Q: What is the target, and what is its site like?

A: It is a DUF3126 domain-containing protein from Hyphomicrobiales. The site spans strands, loops and helical segments, mixing hydrophobic side chains with charged ones.

Q: The target sequence is: MPPAQLRGRRFSGKATPSQPAQEDPLDKTELRKLQGFLQEAFGNEGIKVTQGKRNPEDADVHFGQRQIGTISVDDEDGDRSFAFEMAIPVERPVLQDYLRRLFETDKLKIVARAKKTDSVELNHGDDFLGIISADDPKGKSFTLQMAILDFDLEAF

The starting minibinder is: NKKEKLYELQLRVKKLVKKWLKEEVKKLNKKRKGKKITRKELLKIFKKVFPKAYQEVMKNEDPDDEINMKVRKLSKKIAIEVVDELDKSQ

The two are predicted to dock like this:
């Protein structure tokens, strides 16, 4: 059996002209740096980042035993970057309390946008983290999206 | 047109980041009696400055979430060049 790093030898055809610049899998160094970045961003050392089980090109993000989200590679703009996404299965009024309980911190803050009722911004203290948007007009659940650029990882 | 406006906004963000980052660097240099600021320290300052600059430039634009995420990402990629310039100029 070839090792998992053979990139899912489920390729059935000839080498396609698929572009190598579209997405290289996350490597172990990137996984470790992304873990450090998220731990600092949320102020929580319990966040773990591991290679994705379903899609080895992505990463799974856990807090304790709970998978809380995923990280994907995004280099569409010619530079390597990463996108963290996390589902938030609660309504707008309880977003802040839910996230503070989930990450065990009182420093996460929901910042309202003046003219938007279907999205808010998320800060840790004064530091911007990302955008939380309603999944649908009913506002029964939300999704956090954080963009992480390659230079954001330099300190880790 | 809309595409030119979005790119102009990105350039305005970079310009404002350059202004405010230089101001913060000058303050830190005075406290440190000429000891140079590391790239790691510049990135920490950038992390504080960029969101404020982005918000200031975008305060009257009110973009939808998809555009906001994309323009913020692109603005940040352009604005980080200021850190590279300051790091090299030391």
């Amino acid at each position: 059996m070839p090792p998992a790093q053979l990139r899912g030898r489920r390729f059935s055809g000839k080498a396609t002209p698929s572009q190598p610049a579209q997405e290289d899998p996350l490597d172990k160094t990137e996984l470790r740096k992304l873990q450090g970045f998220l731990q600092e961003a949320f102020g929580n050392e319990g966040i773990k980042v591991t290679q994705g089980k379903r899609n080895p090109e992505d990463a799974d993000v856990h807090f304790g035993q709970r998978q809380i989200g995923t990280i994907s590679v995004d280099d569409e703009d010619g530079d390597r970057s990463f996108a963290f996404e996390m589902a938030i299965p609660v309504e707008r009024p309880v977003l802040q309390d839910y996230l503070r309980r989930l990450f065990e911190t009182d420093k996460l803050k929901i910042v309202a946008r003046a003219k938007k009722t279907d999205s808010v911004e998320l800060n840790h203290g004064d530091d911007f983290l990302g955008i939380i948007s309603a999944d649908d007009p009913k506002g029964k659940s939300f999704t956090l999206q954080m963009a992480i650029l390659d230079f954001d990882l330099e300190a880790f | 047109n809309k595409k030119e406006k979005l790119y102009e906004l990105q350039l305005r963000v970079k310009k404002l980041v350059k202004k405010w980052l230089k101001e913060e660097v000058k303050k830190l240099n005075k406290k440190r009696k000429g000891k140079k600021i590391t790239r790691k320290e510049l990135l920490k300052i950038f992390k504080k400055v960029f969101p404020k600059a982005y918000q200031e430039v975008m305060k009257n634009e009110d973009p939808d979430d998809e555009i906001n995420m994309k323009v913020r990402k692109l603005s940040k990629k352009i604005a980080i060049e200021v850190v590279d310039e300051l790091d090299k100029s030391q």

How are replacements judged?

A: All structures and binding outcomes here are computed predictions, not measurements. Each trial is built on, and compared with, the best design so far, called the reference.

Q: The first trial makes F46V in helix 2, with R72K and K77I in helix 3. Binder F46 rests on target F151, while R72 and K77 form salt bridges with target E121 and D77. Would binding be weaker or stronger?

A: Much weaker, the prediction says. No reliable pose emerges, so contacts cannot tell us which replacement is responsible.

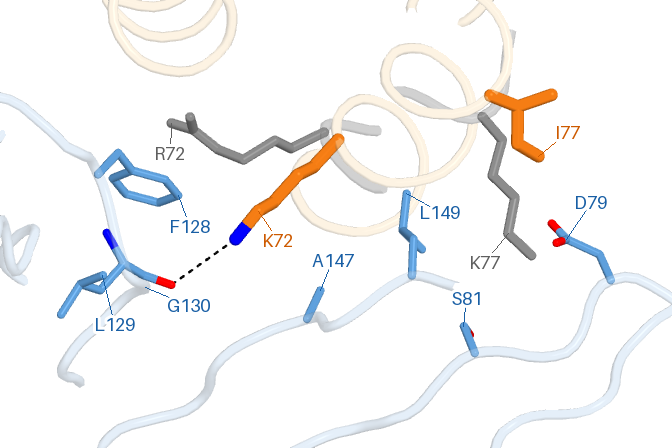
Binder R72K and K77I are shown with old side chains gray, new ones orange, and target residues, including D79, F128 and L149, blue. The close-ups each come from a single predicted structure, whose polar contacts are dashed; the text counts only contacts that most of the models share.

Q: Binder K48 in helix 2 pairs with target D127; in helix 3, K73 pairs with target D74 and D77, and K76 with D152. Are K48N, K73Y and K76Y favourable together?

A: No, they are predicted to be highly unfavourable, and the binder's placement is uncertain. Removing three positive charges facing acidic residues may be the cause.

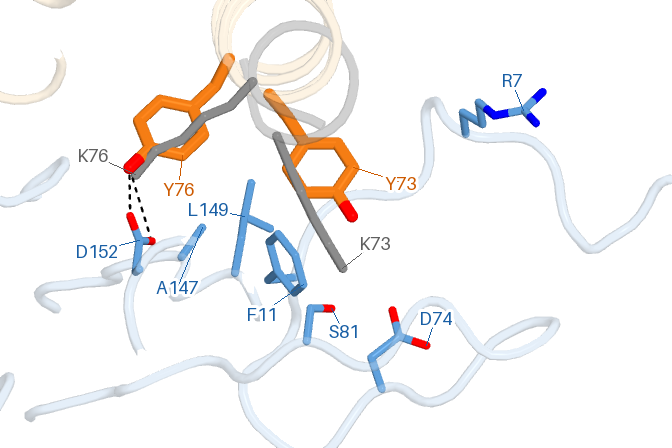
Binder K73Y and K76Y appear with target D74, S81, L149 and D152.

Q: Binder K47 in helix 2 has no stable partner, while loop residues D62 and D64 respectively touch target K115 and graze K116. Do K47Y, D62W and D64S make the binder less effective?

A: No, about equally effective in the model. Y47 reaches target F151 and D152, and W62 covers target A114 and K115, but bonds to target R113 and D77 disappear elsewhere. Gains may offset losses, and the starting design remains the reference.

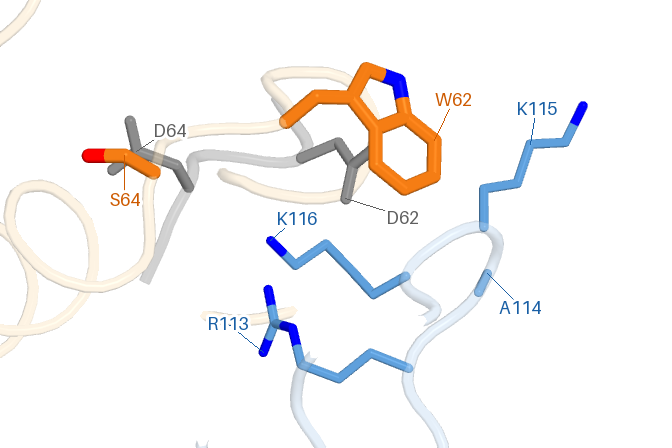
Binder D62W and D64S are drawn with target R113 through K116.

Q: Binder N68 in helix 3 only brushes target R113, E121 and I131. Does N68D raise, lower or preserve binding?

A: It raises predicted binding greatly, and this variant becomes the reference. D68 forms a salt bridge with target R113 and lies against I131. Aspartate is about the size of asparagine, so the added charge probably explains the gain.

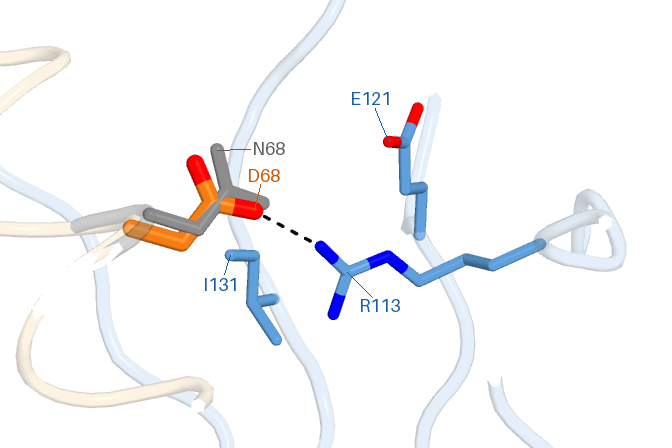
Binder N68D is shown with target R113, E121 and I131.

Q: Binder F46 touches target F151, K48 pairs with target D127, and K70 in helix 3 pairs with target E76. Would F46M, K48R and K70Y weaken or strengthen binding?

A: Weaken it sharply, by prediction, with no dependable pose. Losing an aromatic contact or a salt bridge could matter, but the effects cannot be separated.

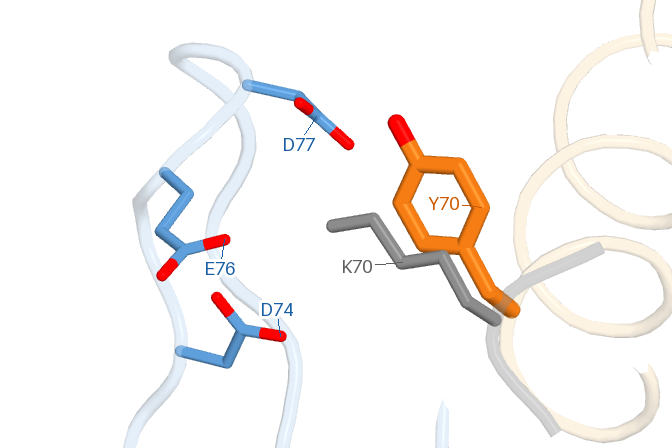
Binder K70Y appears with target D74, E76 and D77.

Q: Binder loop residue P63 has a backbone hydrogen bond to target K116, and D65 and D68 in helix 3 both pair with target R113. Is combining P63E, D65E and D68N favourable?

A: No, the computed result is far worse, and the binder cannot be placed reliably. Undoing N68D is a likely contributor, though the others may add to the loss.

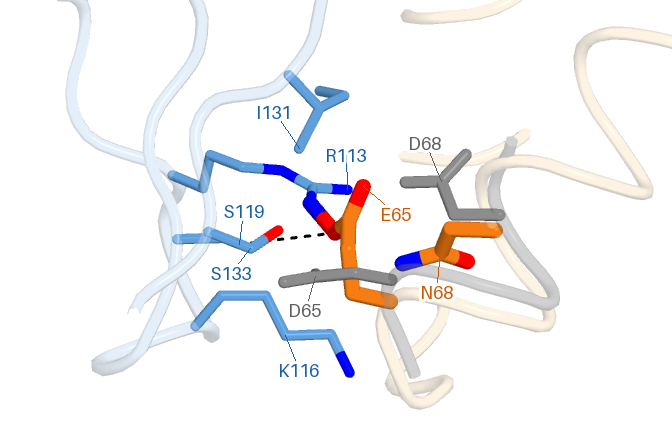
Binder D65E and D68N are drawn with target R113, K116, S119, I131 and S133.

Q: Does D68I alone, replacing the binder aspartate that meets target R113 and I131, make the binder less effective?

A: Yes, far less effective in the prediction, with no trustworthy pose. Both asparagine and isoleucine fare worse than aspartate, suggesting that this position needs the negative charge.

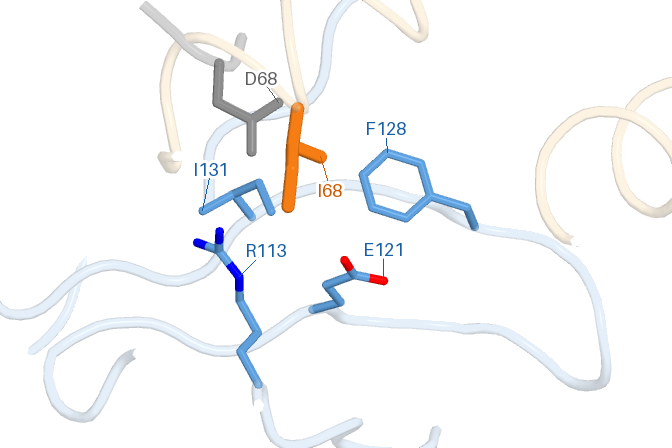
Binder D68I is shown with target R113, E121, F128 and I131.

Q: Binder K76 lies against target L149 and F151 and pairs with D152. Does K76H raise, lower or preserve binding?

A: It roughly preserves modelled binding, and the reference stays. H76 keeps no stable contact and the pose shifts. New contacts, such as binder M69 with target F128 and binder K70 with target D74, may compensate.

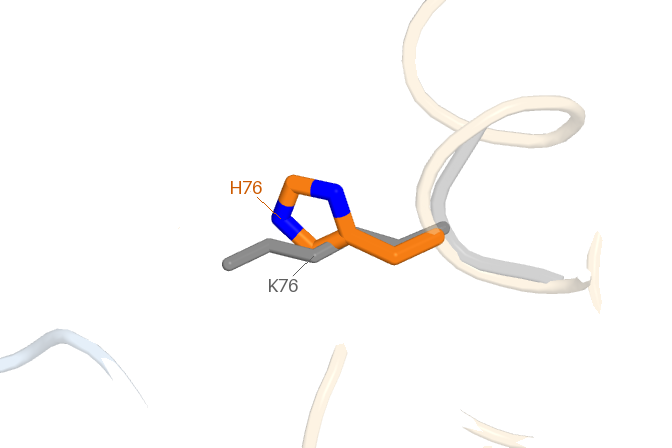
Binder K76H is shown with the old binder laid onto the new pose and no target residue near enough to draw.

Q: In the reference, binder K77 pairs with target D79 and touches L149. Would the K77E variant bind more weakly or more strongly?

A: Far more weakly, according to the model. E77 still touches target L149 but now sets a negative charge beside D79. Attraction turning into repulsion is the likely reason.

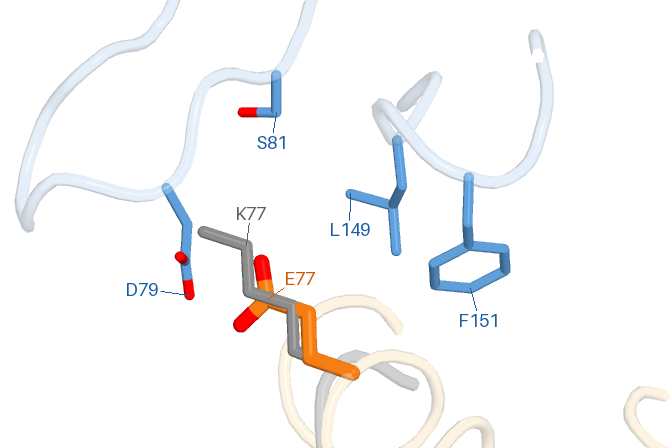
Binder K77E appears with target D79, S81, L149 and F151.

Q: Binder Y54 and Q55 in helix 2 lack lasting contacts, while R72 pairs with target E121, touches F128 and sits near the positive R113. Are Y54F, Q55R and R72V favourable?

A: Yes, they are predicted to be favourable, and all three enter the reference. R55 takes over the salt bridge to target E121, while F54 and V72 lightly touch target I131. Moving the arginine may keep its pairing while easing repulsion from target R113, though no replacement is tested alone.

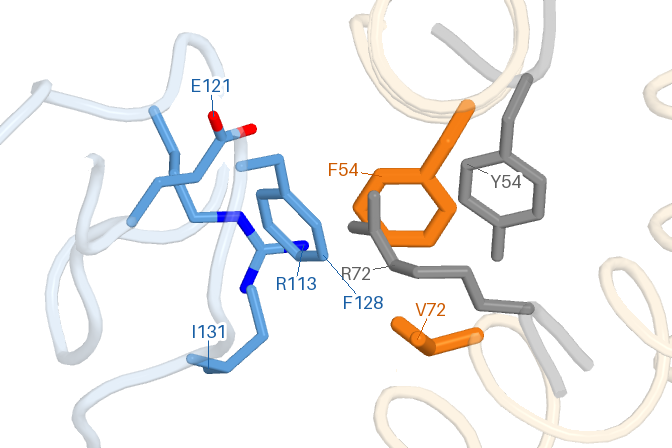
Binder R72V and Y54F are drawn with target R113, E121, F128 and I131.

Q: Binder K59, ending helix 2, grazes target A114 and K115, and loop residue N60 grazes the latter too. Do K59R and N60T make the binder less effective?

A: No, predicted binding is about equal, and neither is kept. R59 rests on target A114 and T60 makes a backbone hydrogen bond with target K115, but these contacts apparently add little.

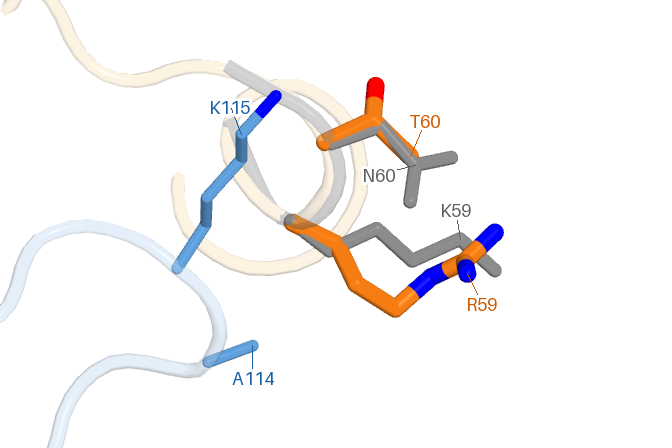
Binder K59R and N60T appear with target A114 and K115.

Q: In helix 3, binder D65 now pairs with target K116, K73 pairs with target D74 and D77, and L74 skims target D77. Do D65G, K73Q and L74Q raise, lower or preserve binding?

A: They lower computed binding greatly. Q73 hydrogen-bonds to target S81, but those salt bridges vanish, the pose shifts, and binder D68 loses target R113. Lost charge pairing is a plausible cause, and glycine may also loosen the helix.

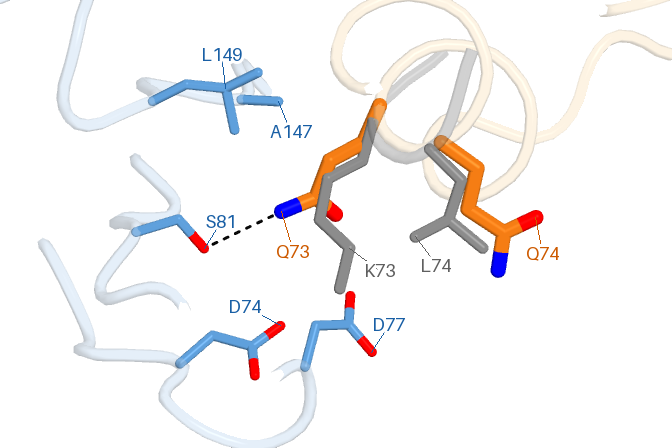
Binder K73Q and L74Q are shown with target D74, D77, S81, A147 and L149.

Q: In helix 2, binder K47 now pairs with target D127, and P51 sits against target F128. Would K47R with P51G bind more weakly or more strongly?

A: More strongly, the model predicts, so both join the reference. R47 touches target D127, pairs with D152 and shares a backbone hydrogen bond with F128. G51 makes little contact, while binder F50 settles on target F128. Removing proline may let the helix fit closer, and arginine reaches farther than lysine, but either could be responsible.

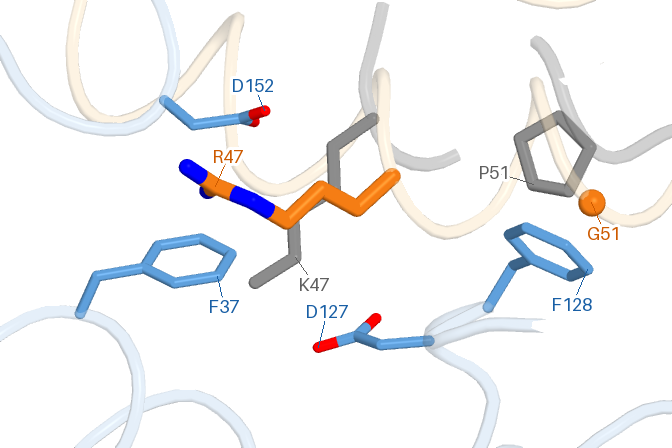
Binder K47R and P51G are drawn with target F37, D127, F128 and D152.

Q: Binder D62 touches target K115 and K116 near the acidic D118, and I80 in helix 3 touches target F151. Are D62N and I80F favourable?

A: They are neutral in the prediction and are not carried forward. N62 and F80 keep the same packing partners, which may explain the tolerance.

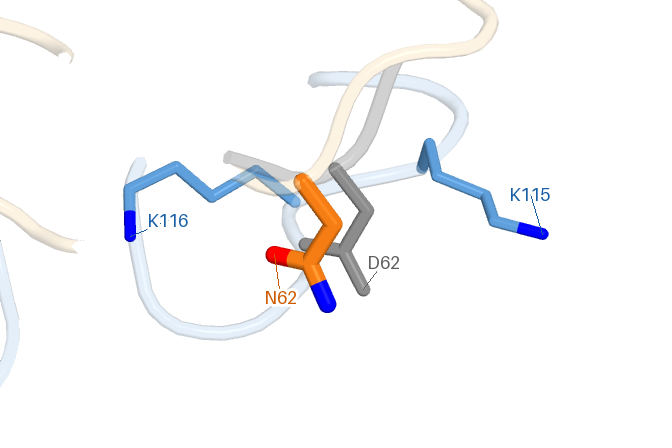
Binder D62N appears with target K115 and K116.

Q: Binder D68 pairs with target R113, K76 bonds to target A147 and D152, and I80 rests on target F151. Do D68I, K76L and I80F make the binder less effective?

A: Yes, it is expected to be far less effective. I68 meets target I131, and L76 and F80 meet target F151, but those polar bonds are gone, and binder R47 loses target D127 and F128. Given its earlier result alone, D68I is the leading suspect.

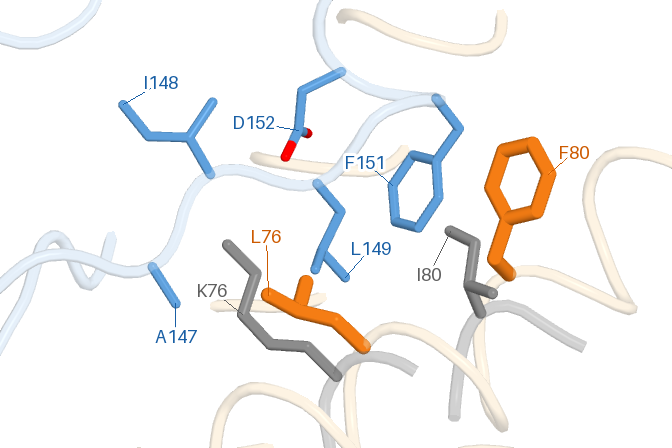
Binder K76L and I80F are shown with target A147, L149, F151 and D152.

Q: Which design is best overall?

A: The one carrying K47R, P51G, Y54F, Q55R, N68D and R72V. Its interface is confidently modelled, and its predicted binding is far better than the start's.

Its sequence is: NKKEKLYELQLRVKKLVKKWLKEEVKKLNKKRKGKKITRKELLKIFRKVFGKAFREVMKNEDPDDEIDMKVVKLSKKIAIEVVDELDKSQ

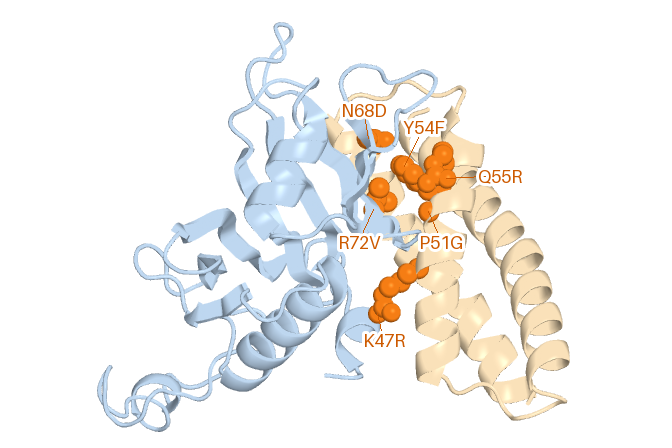
The whole final complex shows the target pale blue, the binder pale orange, and side chains that differ from the start as orange spheres.

Q: What does this target want from a binder?

A: The predictions favour matched charges around a hydrophobic centre. The clearest evidence is for aspartate at binder position 68, facing target R113, and lysine rather than glutamate at 77, facing target D77 and D79. Grouped replacements also support binder R55 at target E121, R47 at target D152 and K73 at target D74.

For packing, the best model puts binder L43, F46 and I80 on target F151, binder F50 and V72 on target F128, and binder F54 and M69 on target I131, though none is tested alone. Binder positions 59, 60, 62, 64, 76 and 80 tolerate some change.

The predictions argue against placing an acid beside target D79, or giving up the salt bridge to target R113 for hydrophobic contact.